The target is a barstar family protein from Asaia, possibly a single domain of it. Its binding site is a largely helical surface, bordered by loops, where acidic side chains lie among aromatic and polar ones.

Target sequence: MSGIFELGSKEIPNNRESVVYYVPTGISGLEDFFNIFRTLLNFPSYFGFNWNAFDECITDLDWITYYEVWIVFSDTPNISERDLKILNNIMIDAVDHWSRTKEKNLSVVAPHGFLGAGITTK

Starting design, a 63-residue minibinder: NPYAGLSMKQRMANNKQSKRDFYRQAEAVLERHAAGEITAQERGEQLNALLIERKPTRKAIFA

The binder meets the site with two helices. Target residues are labelled as such below, and all others belong to the binder. Every structure and binding effect described here is computed rather than measured. Each trial modifies the current lead, initially the starting design, and only improvements are carried forward.

## Trial 1: M12→Q

In a word, the prediction for M12→Q is worse, and by a wide margin. In the first helix, M12 rests against target T101 and E103. The variant has no reliably modelled pose, but glutamine may be too polar to replace methionine's packing.

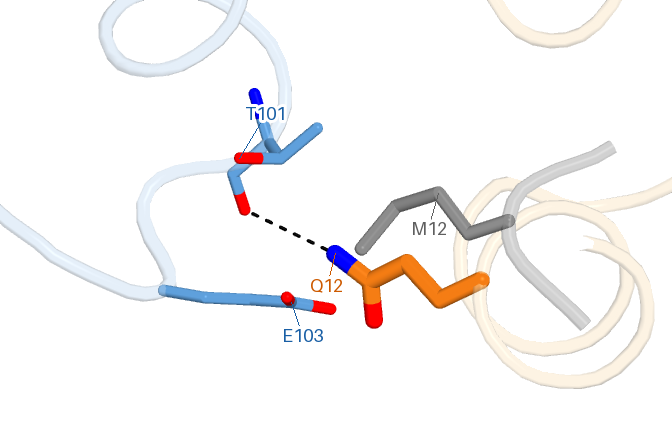
M12→Q beside target T101 and E103, with the old side chain gray, the new one orange and target residues blue. The close-ups each come from a single predicted structure, whose polar contacts are dashed; the description keeps to bonds found in a majority of the models.

## Trial 2: R54→Y/K59→R

Relative to the current lead, R54→Y/K59→R greatly weakens the predicted association. In the second helix, Y54 still touches target E56 but cannot form arginine's salt bridge. Position 59 switches its salt bridge from target D93 to D55, and K55 gains a hydrogen bond to target N52. Either lost ion pair could be responsible.

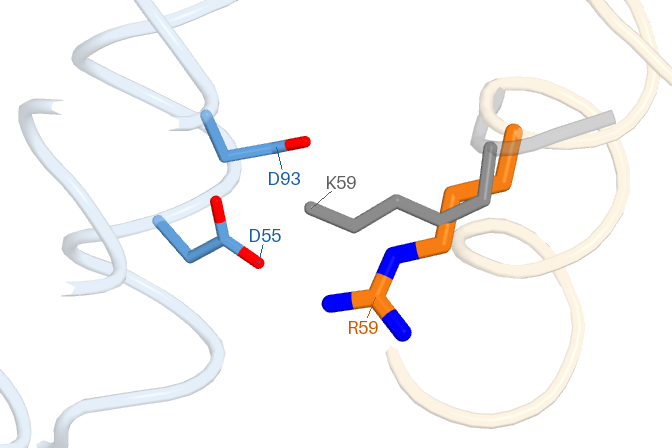
K59→R with target D55 and D93.

## Trial 3: M12→G/L47→F

For M12→G/L47→F, predicted affinity falls steeply, and no dependable pose emerges. Glycine removes the side chain that met target T101 and E103, while phenylalanine adds bulk where L47, in the second helix, met target Y46. Lost packing, a looser helix or crowding could each contribute.

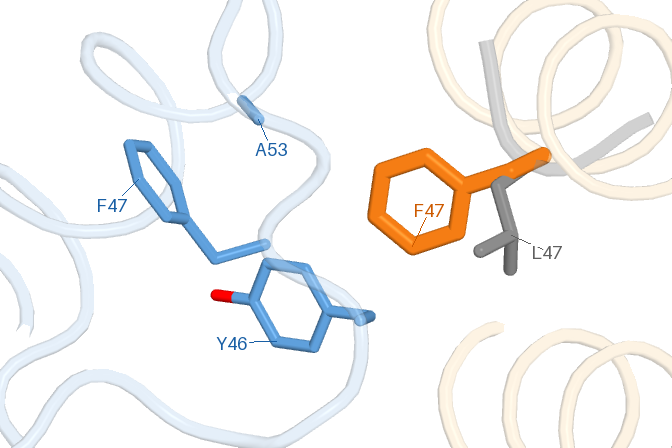
L47→F laid onto the earlier design's pose, near target Y46, F47 and A53.

## Trial 4: M12→L/E31→Q

For M12→L/E31→Q, the computed strength of binding grows, and the variant becomes the current lead. L12 keeps the contact with target T101 but loses that with target E103. Position 31, also in the first helix, has no lasting contact before or after. Leucine plausibly preserves nonpolar packing, though neither mutation can be credited alone.

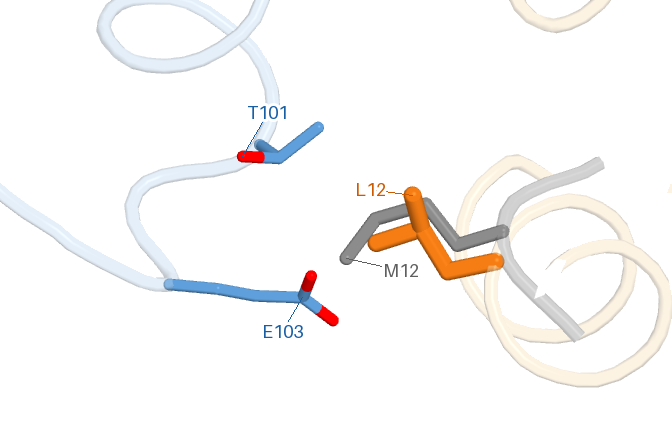
M12→L with target T101 and E103.

## Trial 5: Y23→K

The predicted effect of Y23→K is, in a word, neutral. Both side chains pack from the first helix against target Y46, but lysine replaces a hydrogen bond to target D60 with salt bridges to target D60 and D62. Target Y46 also gains A26 and L30 as neighbours and loses L51. The cost of desolvating the charges may offset their attraction.

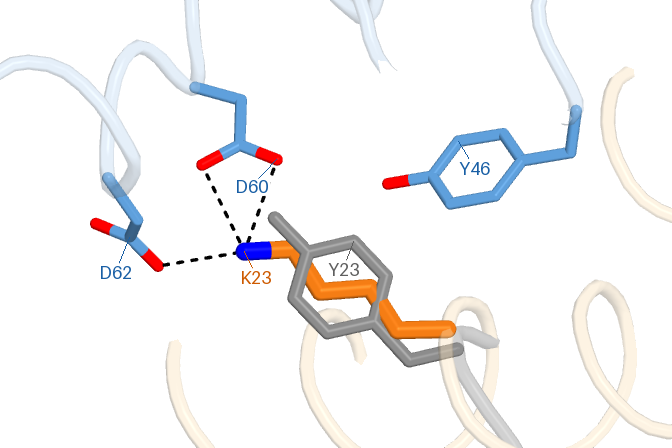
Y23→K with target Y46, D60 and D62.

## Trial 6: K16→Y/R54→Y

Compared with the current lead, K16→Y/R54→Y severely weakens the modelled association. K16, in the first helix, only grazes target E103, whereas R54 forms a salt bridge with target E56. The variant's placement is uncertain, but losing two positive charges probably reduces attraction to this acidic surface.

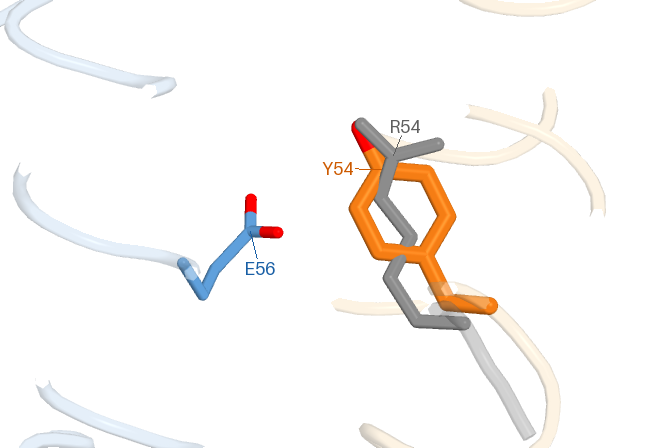
R54→Y with target E56.

## Trial 7: F22→H

For F22→H, predicted affinity stays about level. Histidine lies against target Y46 as phenylalanine does, suggesting that either ring serves at this first-helix position. Elsewhere, L12 gains contact with target E103, and A26 and L30 replace L51 against target Y46.

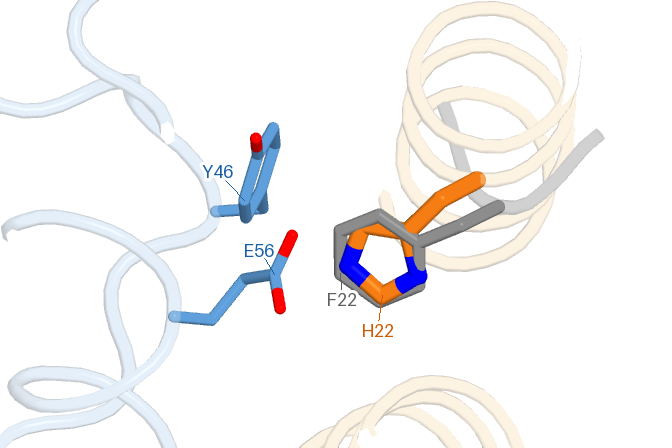
F22→H with target Y46 and E56.

## Trial 8: L30→K/K55→E

For L30→K/K55→E, the expected strength of binding shrinks sharply, leaving no trustworthy pose. Lysine puts a charge where L30, in the first helix, touched target S45. Glutamate reverses the charge that paired with target D55, so repulsion is a likely contributor.

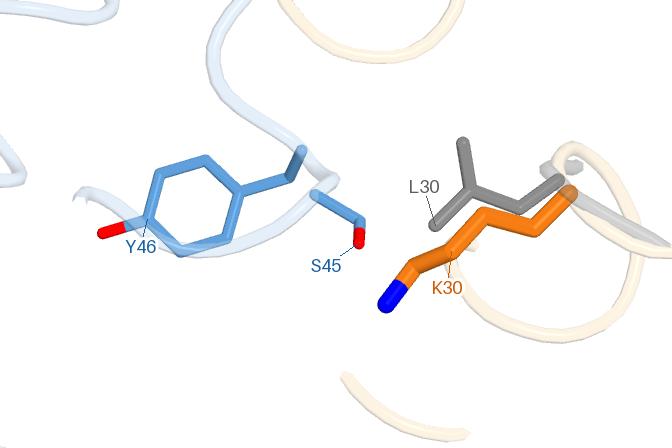
L30→K laid onto the earlier design's pose, near target S45 and Y46.

## Trial 9: R58→S/F62→E

Put briefly, the prediction for R58→S/F62→E is far worse. Late in the second helix, R58 forms salt bridges with target D55 and E56 and a hydrogen bond with target T59, while F62 covers target H97, R100 and T101. The variant cannot be placed reliably, but serine lacks arginine's reach and charge, and glutamate offers no aromatic face.

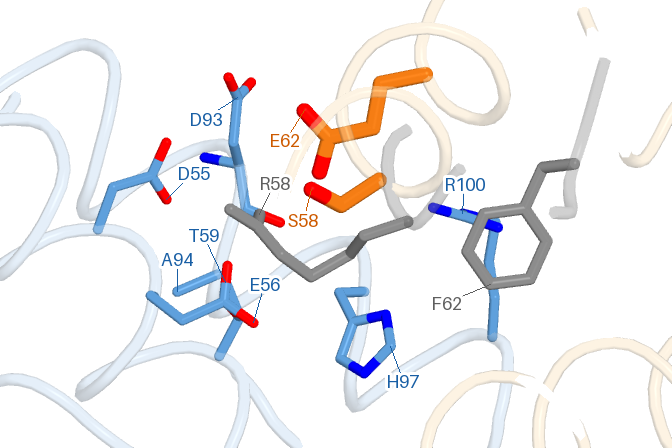
R58→S/F62→E with target residues including D55, E56, T59, H97 and R100.

## Trial 10: Q10→E

Relative to the current lead, Q10→E strengthens the predicted association and is carried forward. Neither residue at this first-helix position keeps contact with the target, although R58 now reaches target H97. The contacts offer no clear explanation; glutamate might stabilise the binder's own helix.

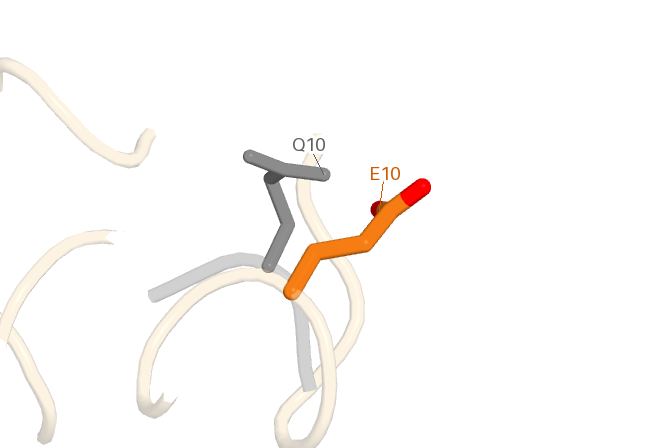
Q10→E, with no target residue close enough to draw.

## Trial 11: L51→F/K55→R

For L51→F/K55→R, computed affinity falls. Both second-helix positions keep their partners: target Y46, N52, A53 and E56 for F51, and target D55 for R55. F22 and Y23 gain contacts with acidic target residues, while R58 leaves target H97. The ring may fit less comfortably than leucine, but the contacts do not establish a cause.

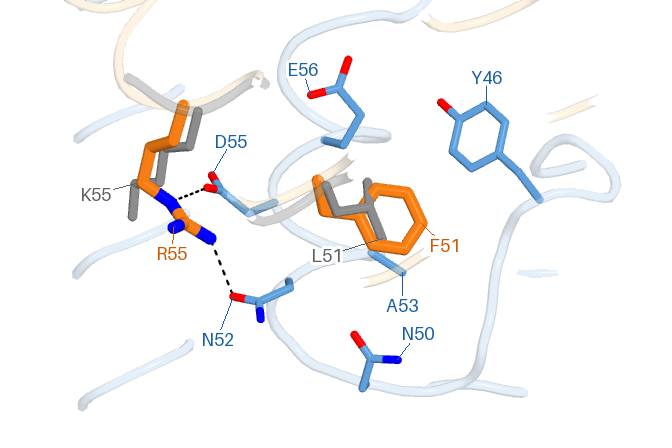
L51→F/K55→R with target Y46, N50, N52, A53, D55 and E56.

## Trial 12: R58→Q/F62→Q

For R58→Q/F62→Q, modelled binding strength shrinks drastically, and the pose is unresolved. Glutamine can form hydrogen bonds, but it reproduces neither the salt bridges of R58 to target D55 and E56 nor the ring of F62 against target H97. Polarity alone seems insufficient for this pair.

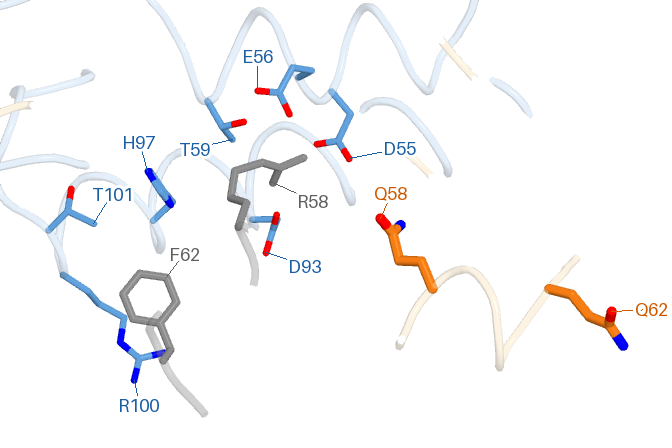
R58→Q/F62→Q laid onto the earlier design's pose, near target D55, E56, T59, H97, R100 and T101.

## Trial 13: K19→Y/F62→Y

In short, K19→Y/F62→Y is predicted to be much worse. The first mutation removes the first-helix charge that bridges target D60 and D62, and the second adds a hydroxyl to the ring lying on target H97, R100 and T101. Either could matter, and there is no secure pose to inspect.

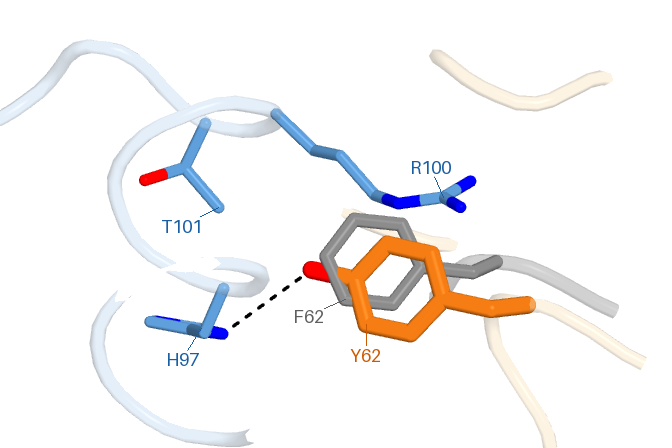
F62→Y with target H97, R100 and T101.

## Trial 14: K55→R/F62→Y

Against the current lead, K55→R/F62→Y weakens the computed association. R55 retains the salt bridge to target D55, which K59 now shares. Y62 keeps target H97 and R100 but trades target T101 for D93 and D96, and R58's packing shifts from target T59 and H97 to D55 and E56. The ring's more acidic surroundings may suit it less well, though R55 could also contribute.

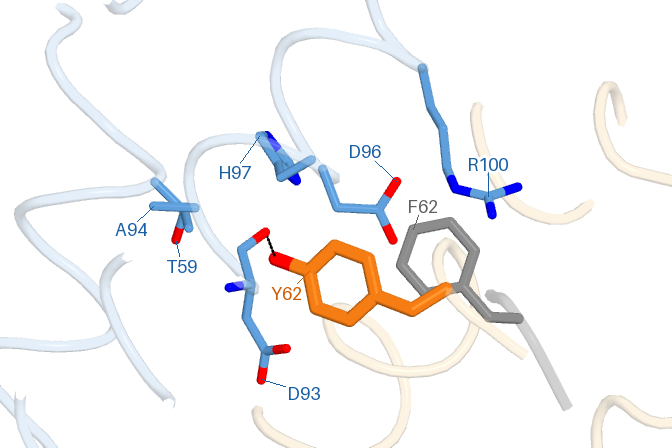
F62→Y with the old binder laid onto the new pose, near target D93, D96, H97 and R100.

## Trial 15: I52→N/R54→M

For I52→N/R54→M, predicted affinity falls a long way. In the second helix, I52 only brushes target N52, whereas the new asparagine hydrogen-bonds to it, as does K55. M54 touches target E56 without a salt bridge, and K59 loses its own to target D93. The new hydrogen bonds apparently fail to repay the lost ion pairs.

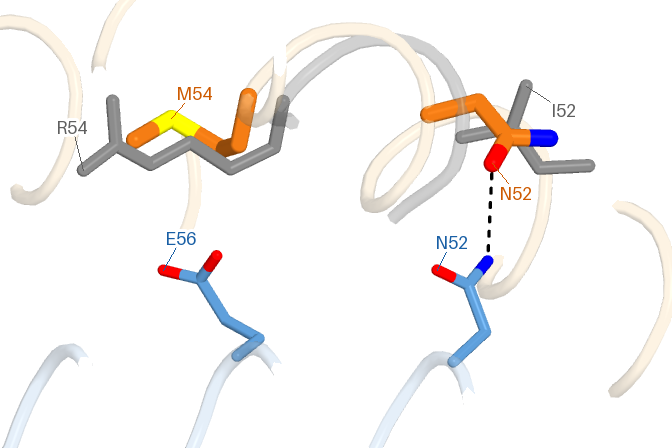
I52→N/R54→M with target N52 and E56.

## Trial 16: N14→A/P56→K

For N14→A/P56→K, the expected strength of binding grows, and both mutations enter the current lead. Neither position steadily touches the target before or after. Y23 gains packing against target D60 and a hydrogen bond to target D62, F62 exchanges packing for a backbone hydrogen bond with target R100, and R58 leaves target H97. Alanine and lysine favor helices more than asparagine and proline do, so the benefit may come from steadying one or both helices.

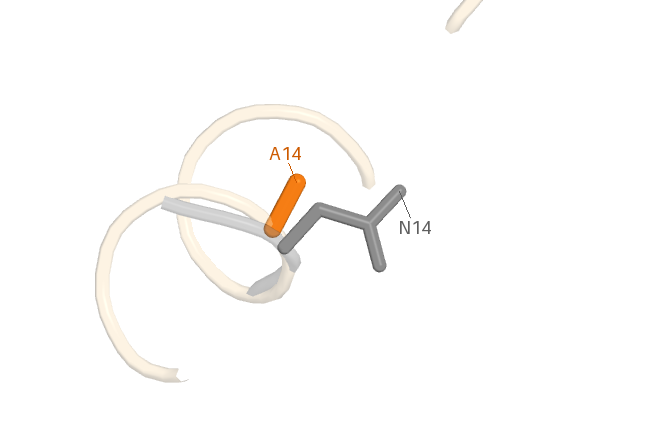
N14→A, with no target residue near enough to show.

## Trial 17: N15→L/L51→F

One word sums up the prediction for N15→L/L51→F: worse. In the first helix, L15 settles against target H97, which asparagine scarcely reached, and F51 keeps leucine's partners. F22, L30 and K55 gain contacts, but Y23 loses those with target Y46 and D62, and R54 no longer packs against target E56. The larger ring may displace its neighbours, although its effect is not isolated.

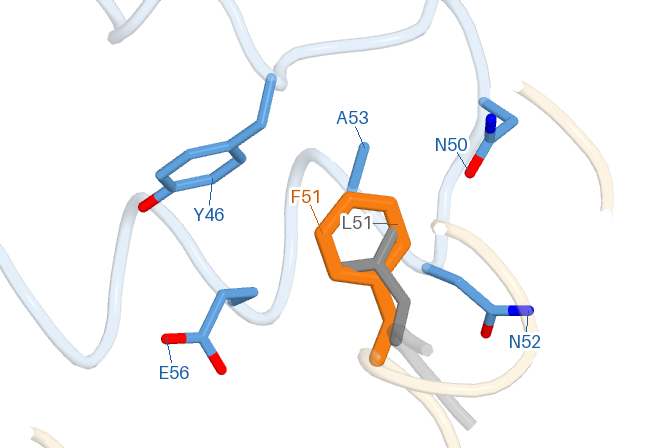
L51→F with target Y46, N50, N52, A53 and E56.

## What the target favors

The best design carries Q10→E/M12→L/N14→A/E31→Q/P56→K. It is predicted to bind far better than the starting design, and its interface is modelled with confidence.

Final sequence: NPYAGLSMKERLAANKQSKRDFYRQAEAVLQRHAAGEITAQERGEQLNALLIERKKTRKAIFA

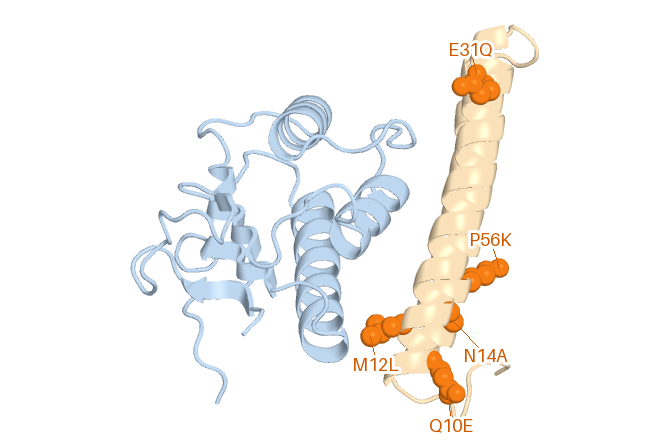
The final complex, with the target pale blue, the binder pale orange and side chains that differ from the start as orange spheres.

The predictions favor positive side chains facing the target's acids: K19 at target D60 and D62, R54 at target E56, K55 at target D55, R58 at target D55 and E56, and K59 at target D93. N48 adds a hydrogen bond to target N52.

Around these charges, they favor nonpolar packing: L12 at target T101, F62 at target H97 and T101, L30 at target S45, and F22, Y23 and L51 around target Y46. Histidine is tolerated at position 22 and lysine at 23. Helix-friendly residues outside the interface also appear useful.

The changes to avoid are glutamine at position 12 and, on the evidence of paired mutations only, removal of the interface's positive charges, phenylalanine at 51, arginine at 55 and more polar replacements for F62. Extra contacts alone do not ensure stronger predicted binding.